# Shaping a minibinder against a DUF6378 domain-containing protein

The target, a DUF6378 domain-containing protein: MSTQDNSNVQDAGKLASEVGEVIANRNGTHGDPIENHDHIADLWNAYLGVRSGSNNGNSRVLRRPLRGDEVADMMILLKLSRKHVGGMDTDHYRDSIGYAAIASLYVPEGHDNAAEAQE

The starting 67-residue minibinder: MSDFETLRALAEVIPEYFSGKDVSEVLDLSDESKLKIIDEIVERFKKENGSEDLPAVRLILIIIFFQ

Modelled complex:
Amino acid sequence: MSTQDNSNVQDAGKLASEVGEVIANRNGTHGDPIENHDHIADLWNAYLGVRSGSNNGNSRVLRRPLRGDEVADMMILLKLSRKHVGGMDTDHYRDSIGYAAIASLYVPEGHDNAAEAQE
Amino acid sequence: MSDFETLRALAEVIPEYFSGKDVSEVLDLSDESKLKIIDEIVERFKKENGSEDLPAVRLILIIIFFQ
Repeated sequence: MSTQDNSNVQDAGKLASEVGEVIANRNGTHGDPIENHDHIADLWNAYLGVRSGSNNGNSRVLRRPLRGDEVADMMILLKLSRKHVGGMDTDHYRDSIGYAAIASLYVPEGHDNAAEAQE
Repeated sequence: MSDFETLRALAEVIPEYFSGKDVSEVLDLSDESKLKIIDEIVERFKKENGSEDLPAVRLILIIIFFQ
């Protein structure tokens, strides 16, 4: 049925590439994923930050404002929870790859904790 | 979008939970007290929004309260 010539590796790579194409497609819109996730973080900070005006600068709930990459992390957690509860589904992984790619945009230049070997 | 609606609902439930309560410094509470509050917020979220996302809701609250 399926080929034995690295088809599993190609299938995983194809999924990641499809996610990459969706993220990169800006033809009809100029939706910046950093701006979008920062705006979601602003909503969270507004909902929770109203109570963070304490005299010591700490929020009732937040020690510091949430960032857009933390929003993407929360989205990944939702996808993992739905997989755990509702079973395996490629869409959970596809969405998680997308959120992880968006979160990676917040990594400062020069950080690469996965590159111990260049192979 | 369902992911978006879940995060918004959770962001709304948290301040509603504290409305009328005299708990102003949750971050300074003991771990046990924080977890009890988290479980109560999860139950409120479940009542208002259903049980689909409860494991994630709990984990997100842990991240927020134990920052």

Let's begin with the site. The binder's first and third helices lay across a greasy helical surface that included target W44, Y47, M74, M75 and L78. Target K79 and R82 flanked one side, and the loop carrying V61, L62 and R63 flanked the other.

All structures and binding effects here were computed, and none was measured in a laboratory. Substitutions are always in the binder, and the residues they contact are the target's. Each mutant was built on, and compared with, the best design so far: the reference.

## 1. Q67R

The binder's terminal Q67 hydrogen-bonded with target R63. Arginine was predicted to boost binding and entered the reference. It formed a salt bridge with target E70, packed against R64 and L66, and hydrogen-bonded to the loop backbone. These gains apparently outweighed repulsion from nearby target arginines.

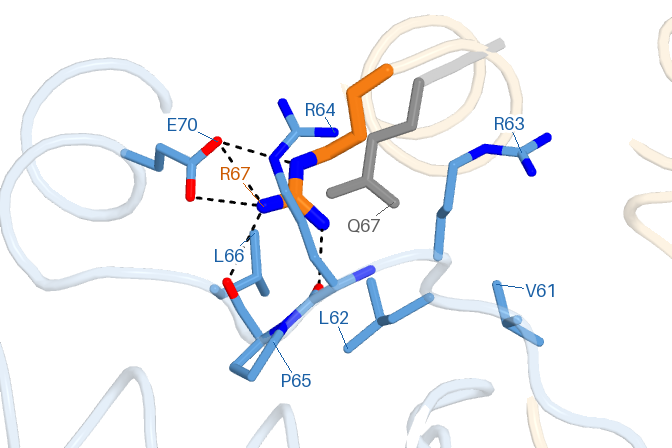
Q67R beside target R63, R64, L66 and E70, with the old side chain gray, the new one orange and the target blue. Throughout, dashed lines are the polar contacts of just the one model drawn; the discussion ignores those that don't recur across predictions.

## 2. A11P, E12W, L27A

Binder A11 rested on target W44 and Y47, E12 on Y47, and L27 on R51 and V61 through R63. Predicted binding fell sharply. With no reliable placement of the binder, we cannot single out a cause.

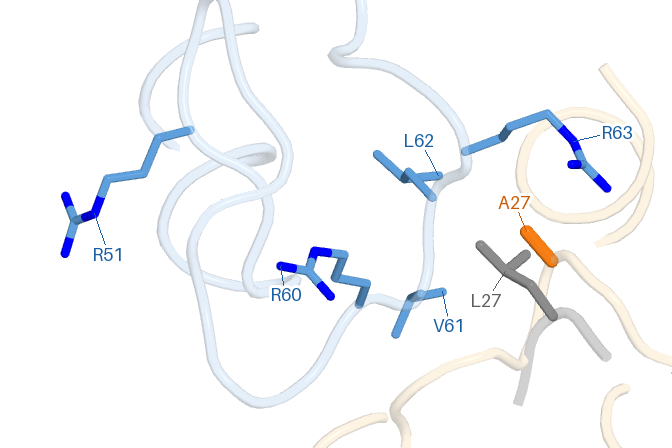
L27A near target R51, V61, L62 and R63.

## 3. T6Q, L10Y, R67D

Binder T6 touched target L78 and R82, L10 touched W44, and R67 paired with E70. The mutant ranked far lower, and its position was uncertain. Aspartate might repel E70, while the other substitutions might crowd the helical surface.

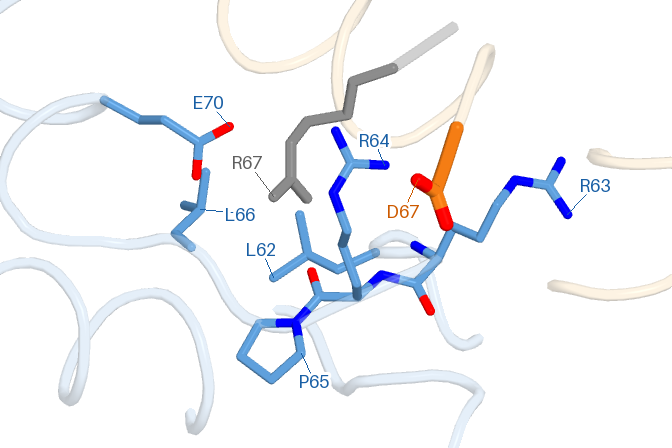
R67D, overlaid on the reference pose, near target R64, L66 and E70.

## 4. V26R, A56L, I60M

Binder V26 grazed target S59, A56 sat against L78, and I60 against M74 and L78. Together, the substitutions were expected to hurt badly. No dependable complex emerged; perhaps leucine overfilled the space alanine had occupied.

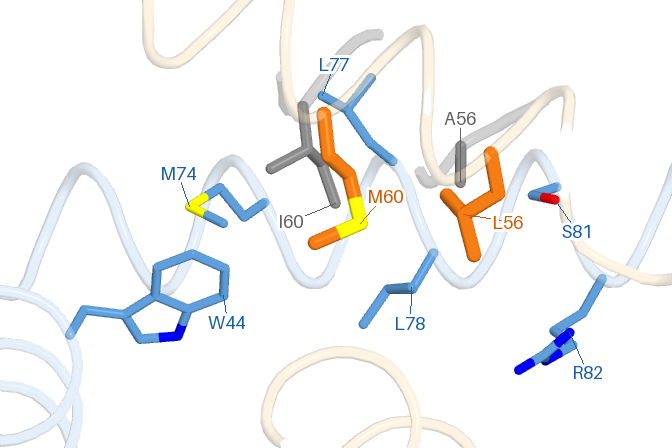
I60M and A56L near target M74, L77 and L78.

## 5. A11P

Here the only change was at binder A11, against target W44 and Y47. Predicted binding was greatly reduced, leaving no trustworthy contacts to explain why. Proline cannot donate a helical backbone hydrogen bond, a cost this particular reference may have been unable to absorb.

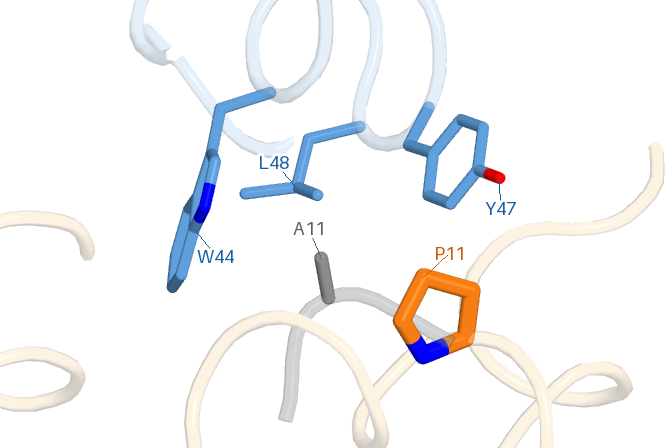
A11P, overlaid on the reference pose, beside target W44, Y47 and L48.

## 6. D28S, A56P, R67Q

Binder D28 and R67 formed salt bridges with target R51 and E70, while A56 met L78. The modelled interface deteriorated severely and had no settled arrangement. Removing those charges or putting proline into the third helix could each have contributed.

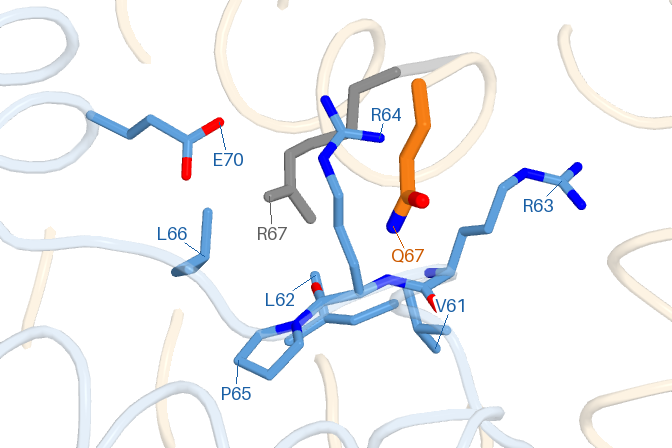
R67Q, overlaid on the reference pose, near target R63, R64 and E70.

## 7. A11P, I14T, P55L

Binder A11 lay on target W44 and Y47, I14 on L48, and P55 on V85. This mutant ranked much lower and could not be placed convincingly. A11P alone had done the same, so we learn little about its companions.

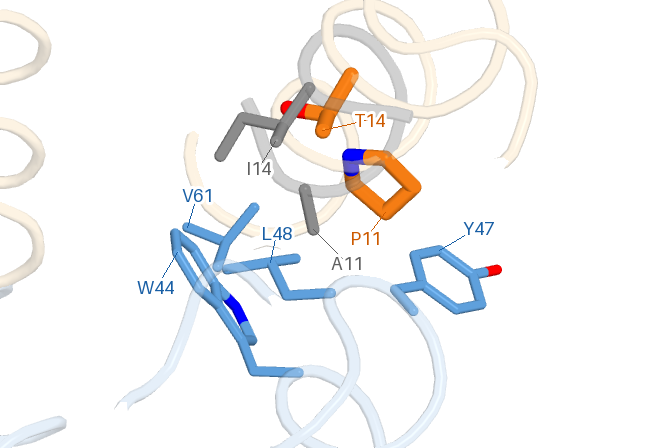
A11P and I14T, overlaid on the reference pose, near target W44, Y47 and L48.

## 8. L27A, S33E, I63F

Binder L27 leaned on the target loop, S33 had no lasting partner, and I63 only brushed L77. The modelled interface improved, and all three substitutions were carried forward.

Binder F63 now packed against target E70, D73, M74 and L77, suggesting that the ring filled unused space. A27 kept contact with target R63, adding a backbone hydrogen bond, and D28 switched its salt bridge to that arginine. E33 remained unengaged. The credit belongs to the combination.

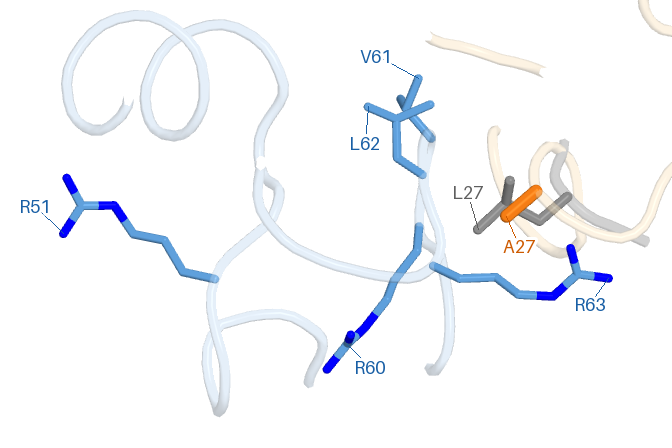
L27A beside target R51 and the loop from R60 to R63.

## 9. F4E, T6V, P55L

Binder F4 touched target I40 and M75, T6 packed on L78 and hydrogen-bonded to R82, and P55 touched V85. The mutant ranked higher and became the reference.

Binder L55 reached target S81 and H84 as well as V85. V6 kept L78 without the hydrogen bond, and E4 kept only I40. Leucine's broader coverage is a plausible explanation, though it was not isolated.

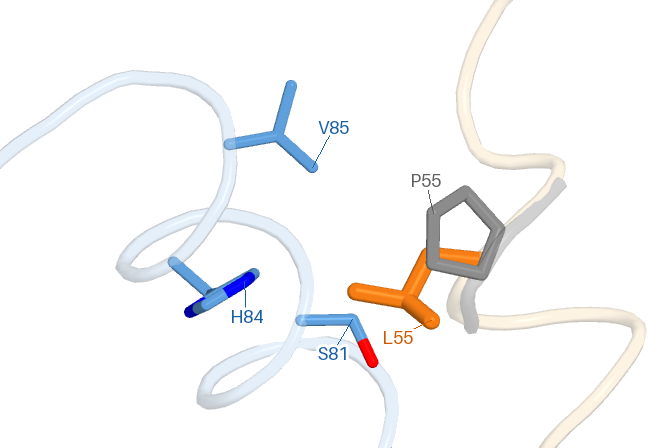
P55L beside target S81, H84 and V85.

## 10. I14M

Binder I14 nestled against target W44 and L48. Methionine was predicted to diminish binding. It kept the same partners, so the contacts offer no explanation; possibly the stiffer isoleucine fitted better.

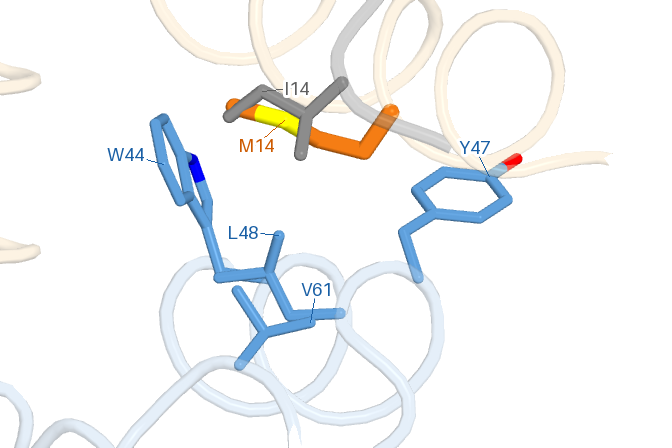
I14M near target W44, Y47 and L48.

## 11. A11P, P15K, I62K

Binder A11 met target W44 and Y47, P15 met Y47, and I62 had no regular partner. Predicted binding was essentially unchanged, so the reference stayed. P11 added target L43, K15 kept Y47, and K62 remained free. Either the companion substitutions or the newer reference may have accommodated the proline.

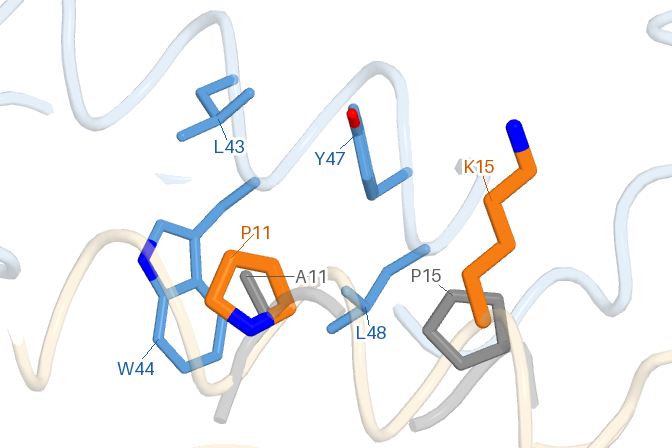
A11P and P15K near target L43, W44 and Y47.

## 12. I14L, F18R, L55V

Binder I14 contacted target W44 and L48, F18 contacted V61, and L55 spanned S81, H84 and V85. The mutant ranked lower. Although L14 added target Y47, R18 lost V61 and V55 retained only V85. Reduced packing at both edges may have been responsible.

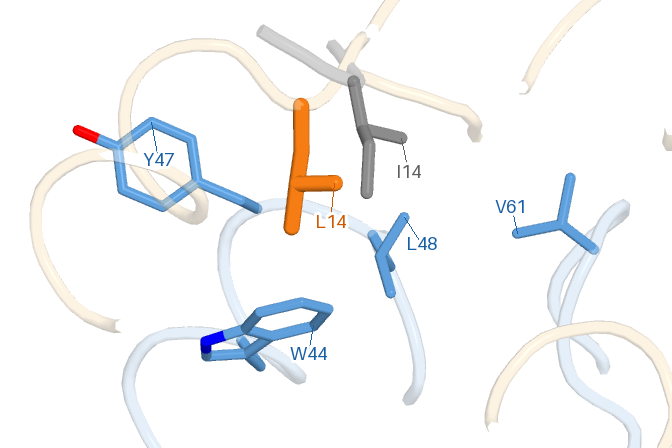
I14L beside target W44, Y47 and L48.

## 13. P15K, F18Y, S19E

Binder P15 touched target Y47, F18 touched V61, and S19 had no stable contact. The ranking barely moved, and nothing was adopted. K15 and Y18 preserved those contacts and E19 made none, suggesting a tolerant edge.

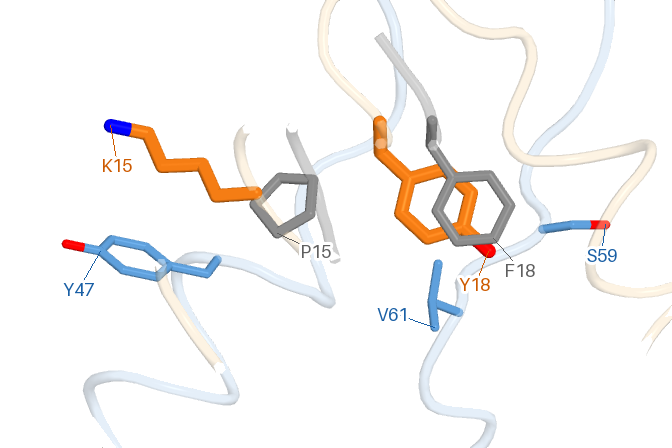
F18Y and P15K near target Y47, S59 and V61.

## 14. R8K

Binder R8 only skimmed target L43. Lysine left predicted binding about level and was not kept. It packed against L43, but exchanging one long, positive side chain for another apparently mattered little.

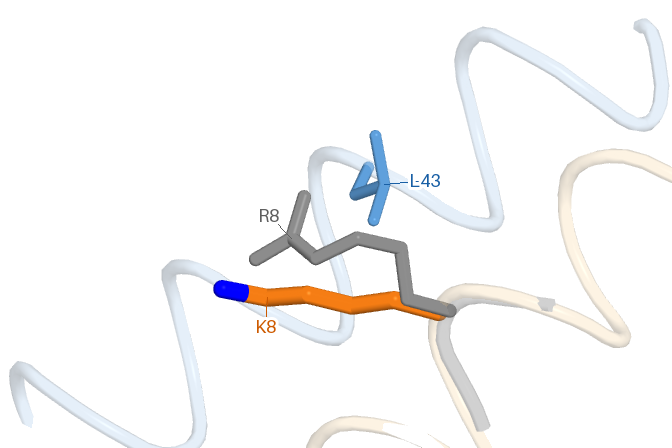
R8K beside target L43.

## 15. D3I, E12D, I64S

Binder D3 made salt bridges with target K79 and R82 and a hydrogen bond to Y99. E12 lay on Y47, and I64 on W44, L66 and M74. The substitutions were predicted to diminish binding greatly.

Binder I3 still packed but lost the polar bonds, while D12 and S64 scarcely reached the target. Losing both charge pairing and central hydrophobic bulk probably explains the drop.

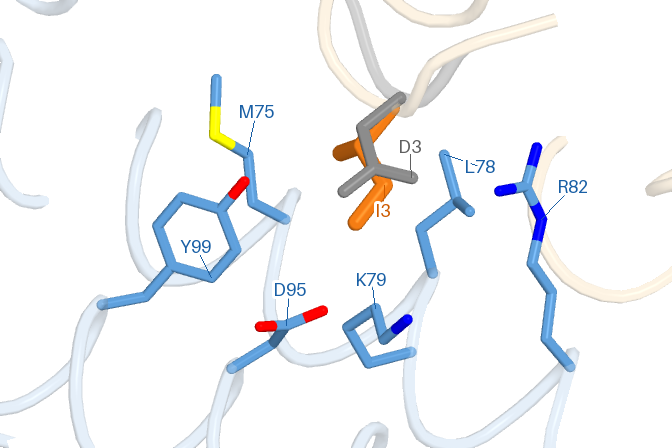
D3I among target M75, K79, R82 and Y99.

## 16. E4F, A27F, I64R

Binder E4 touched target I40, A27 held R63, and I64 packed on W44, L66 and M74. The modelled interface deteriorated markedly.

Binder F4 kept I40, and F27 spread along the loop without the backbone hydrogen bond. Binder R64 paired with target E70 but approached target R64 and abandoned W44 and M74. As with serine, that lost packing is a likely contributor.

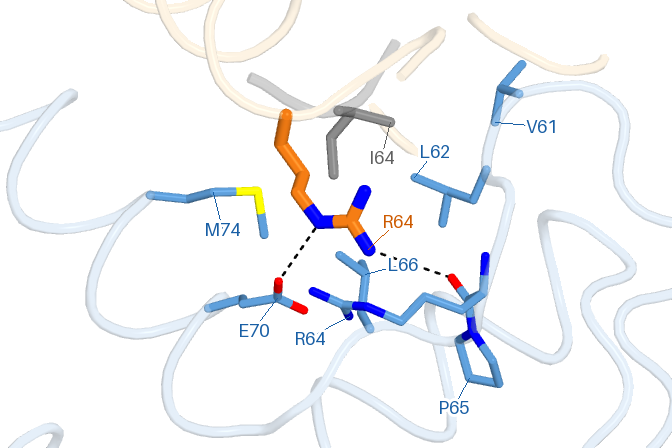
I64R near target R64, L66, E70 and M74.

## 17. L7V, D28E, D53F

Binder L7 covered target W44, M74 and M75, while D28 and D53 paired with R63 and R82. These changes were expected to hurt. V7 reached only W44, E28 disengaged, and F53 merely packed against R82. Shorter reach and the missing salt bridges may all have counted.

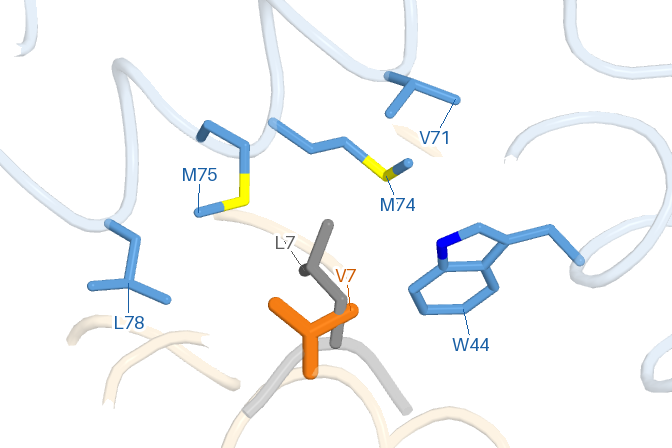
L7V near target W44, M74 and M75.

## 18. V23F, F63H, R67Q

Binder V23 had no consistent partner, F63 lay across target E70, D73, M74 and L77, and R67 paired with E70. Predicted binding was reduced. F23 gained a backbone hydrogen bond to target S59, but H63 kept only L77 and Q67 lost the salt bridge. This fits the earlier benefit of arginine.

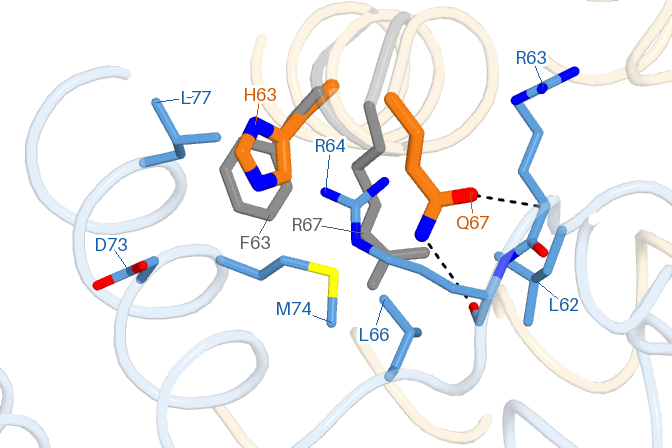
R67Q and F63H near target R63, R64, M74 and L77.

## 19. A11P

Binder A11 still faced target W44 and Y47. This time the mutant ranked about the same, and the reference was retained. P11 kept both partners. The substitution that had been so damaging in mutant 5 was tolerated here, perhaps because stronger modelled anchoring elsewhere now held the binder in place.

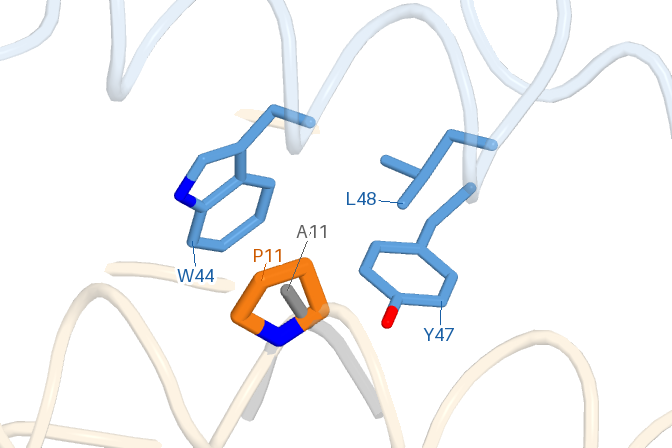
A11P beside target W44, Y47 and L48.

## What this target wants

The best design was mutant 9: MSDEEVLRALAEVIPEYFSGKDVSEVADLSDEEKLKIIDEIVERFKKENGSEDLLAVRLILIFIFFR

It carried F4E, T6V, L27A, S33E, P55L, I63F and Q67R, ranked far above the start, and had a confidently predicted interface.

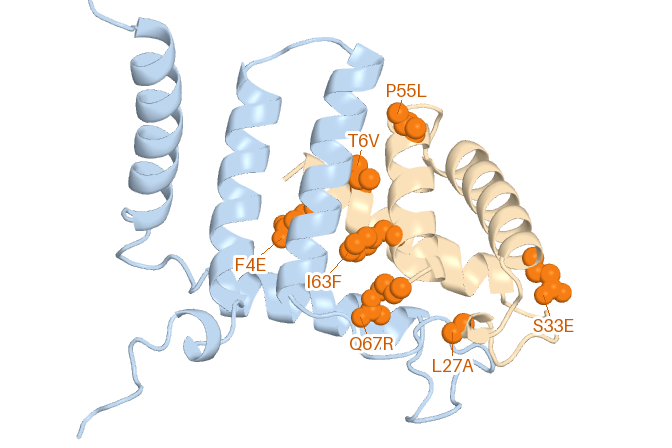
The final complex, with the target pale blue, the binder pale orange and the substituted side chains as orange spheres.

So what should we take away? The predictions favor a hydrophobic center, with binder L7, L10, I14, I60 and I64 covering target W44, L48, M74 and M75. They also favor an aromatic ring at binder 63 against M74 and L77, leucine at 55 beside H84 and V85, and small alanines at 27 and 56.

Around that center, they favor matched charges: binder D3 and D53 facing target K79 and R82, D28 facing R63, and binder R67 facing E70. Among the gains, only that arginine was tested alone.

They argue against polar residues at binder 64, methionine at 14, shortening 7 or 55, and removing the salt bridges, although most of this evidence came from combined substitutions. Binder 8, 15 and 19 appeared forgiving, while proline at 11 offered no predicted gain and depended heavily on the rest of the design.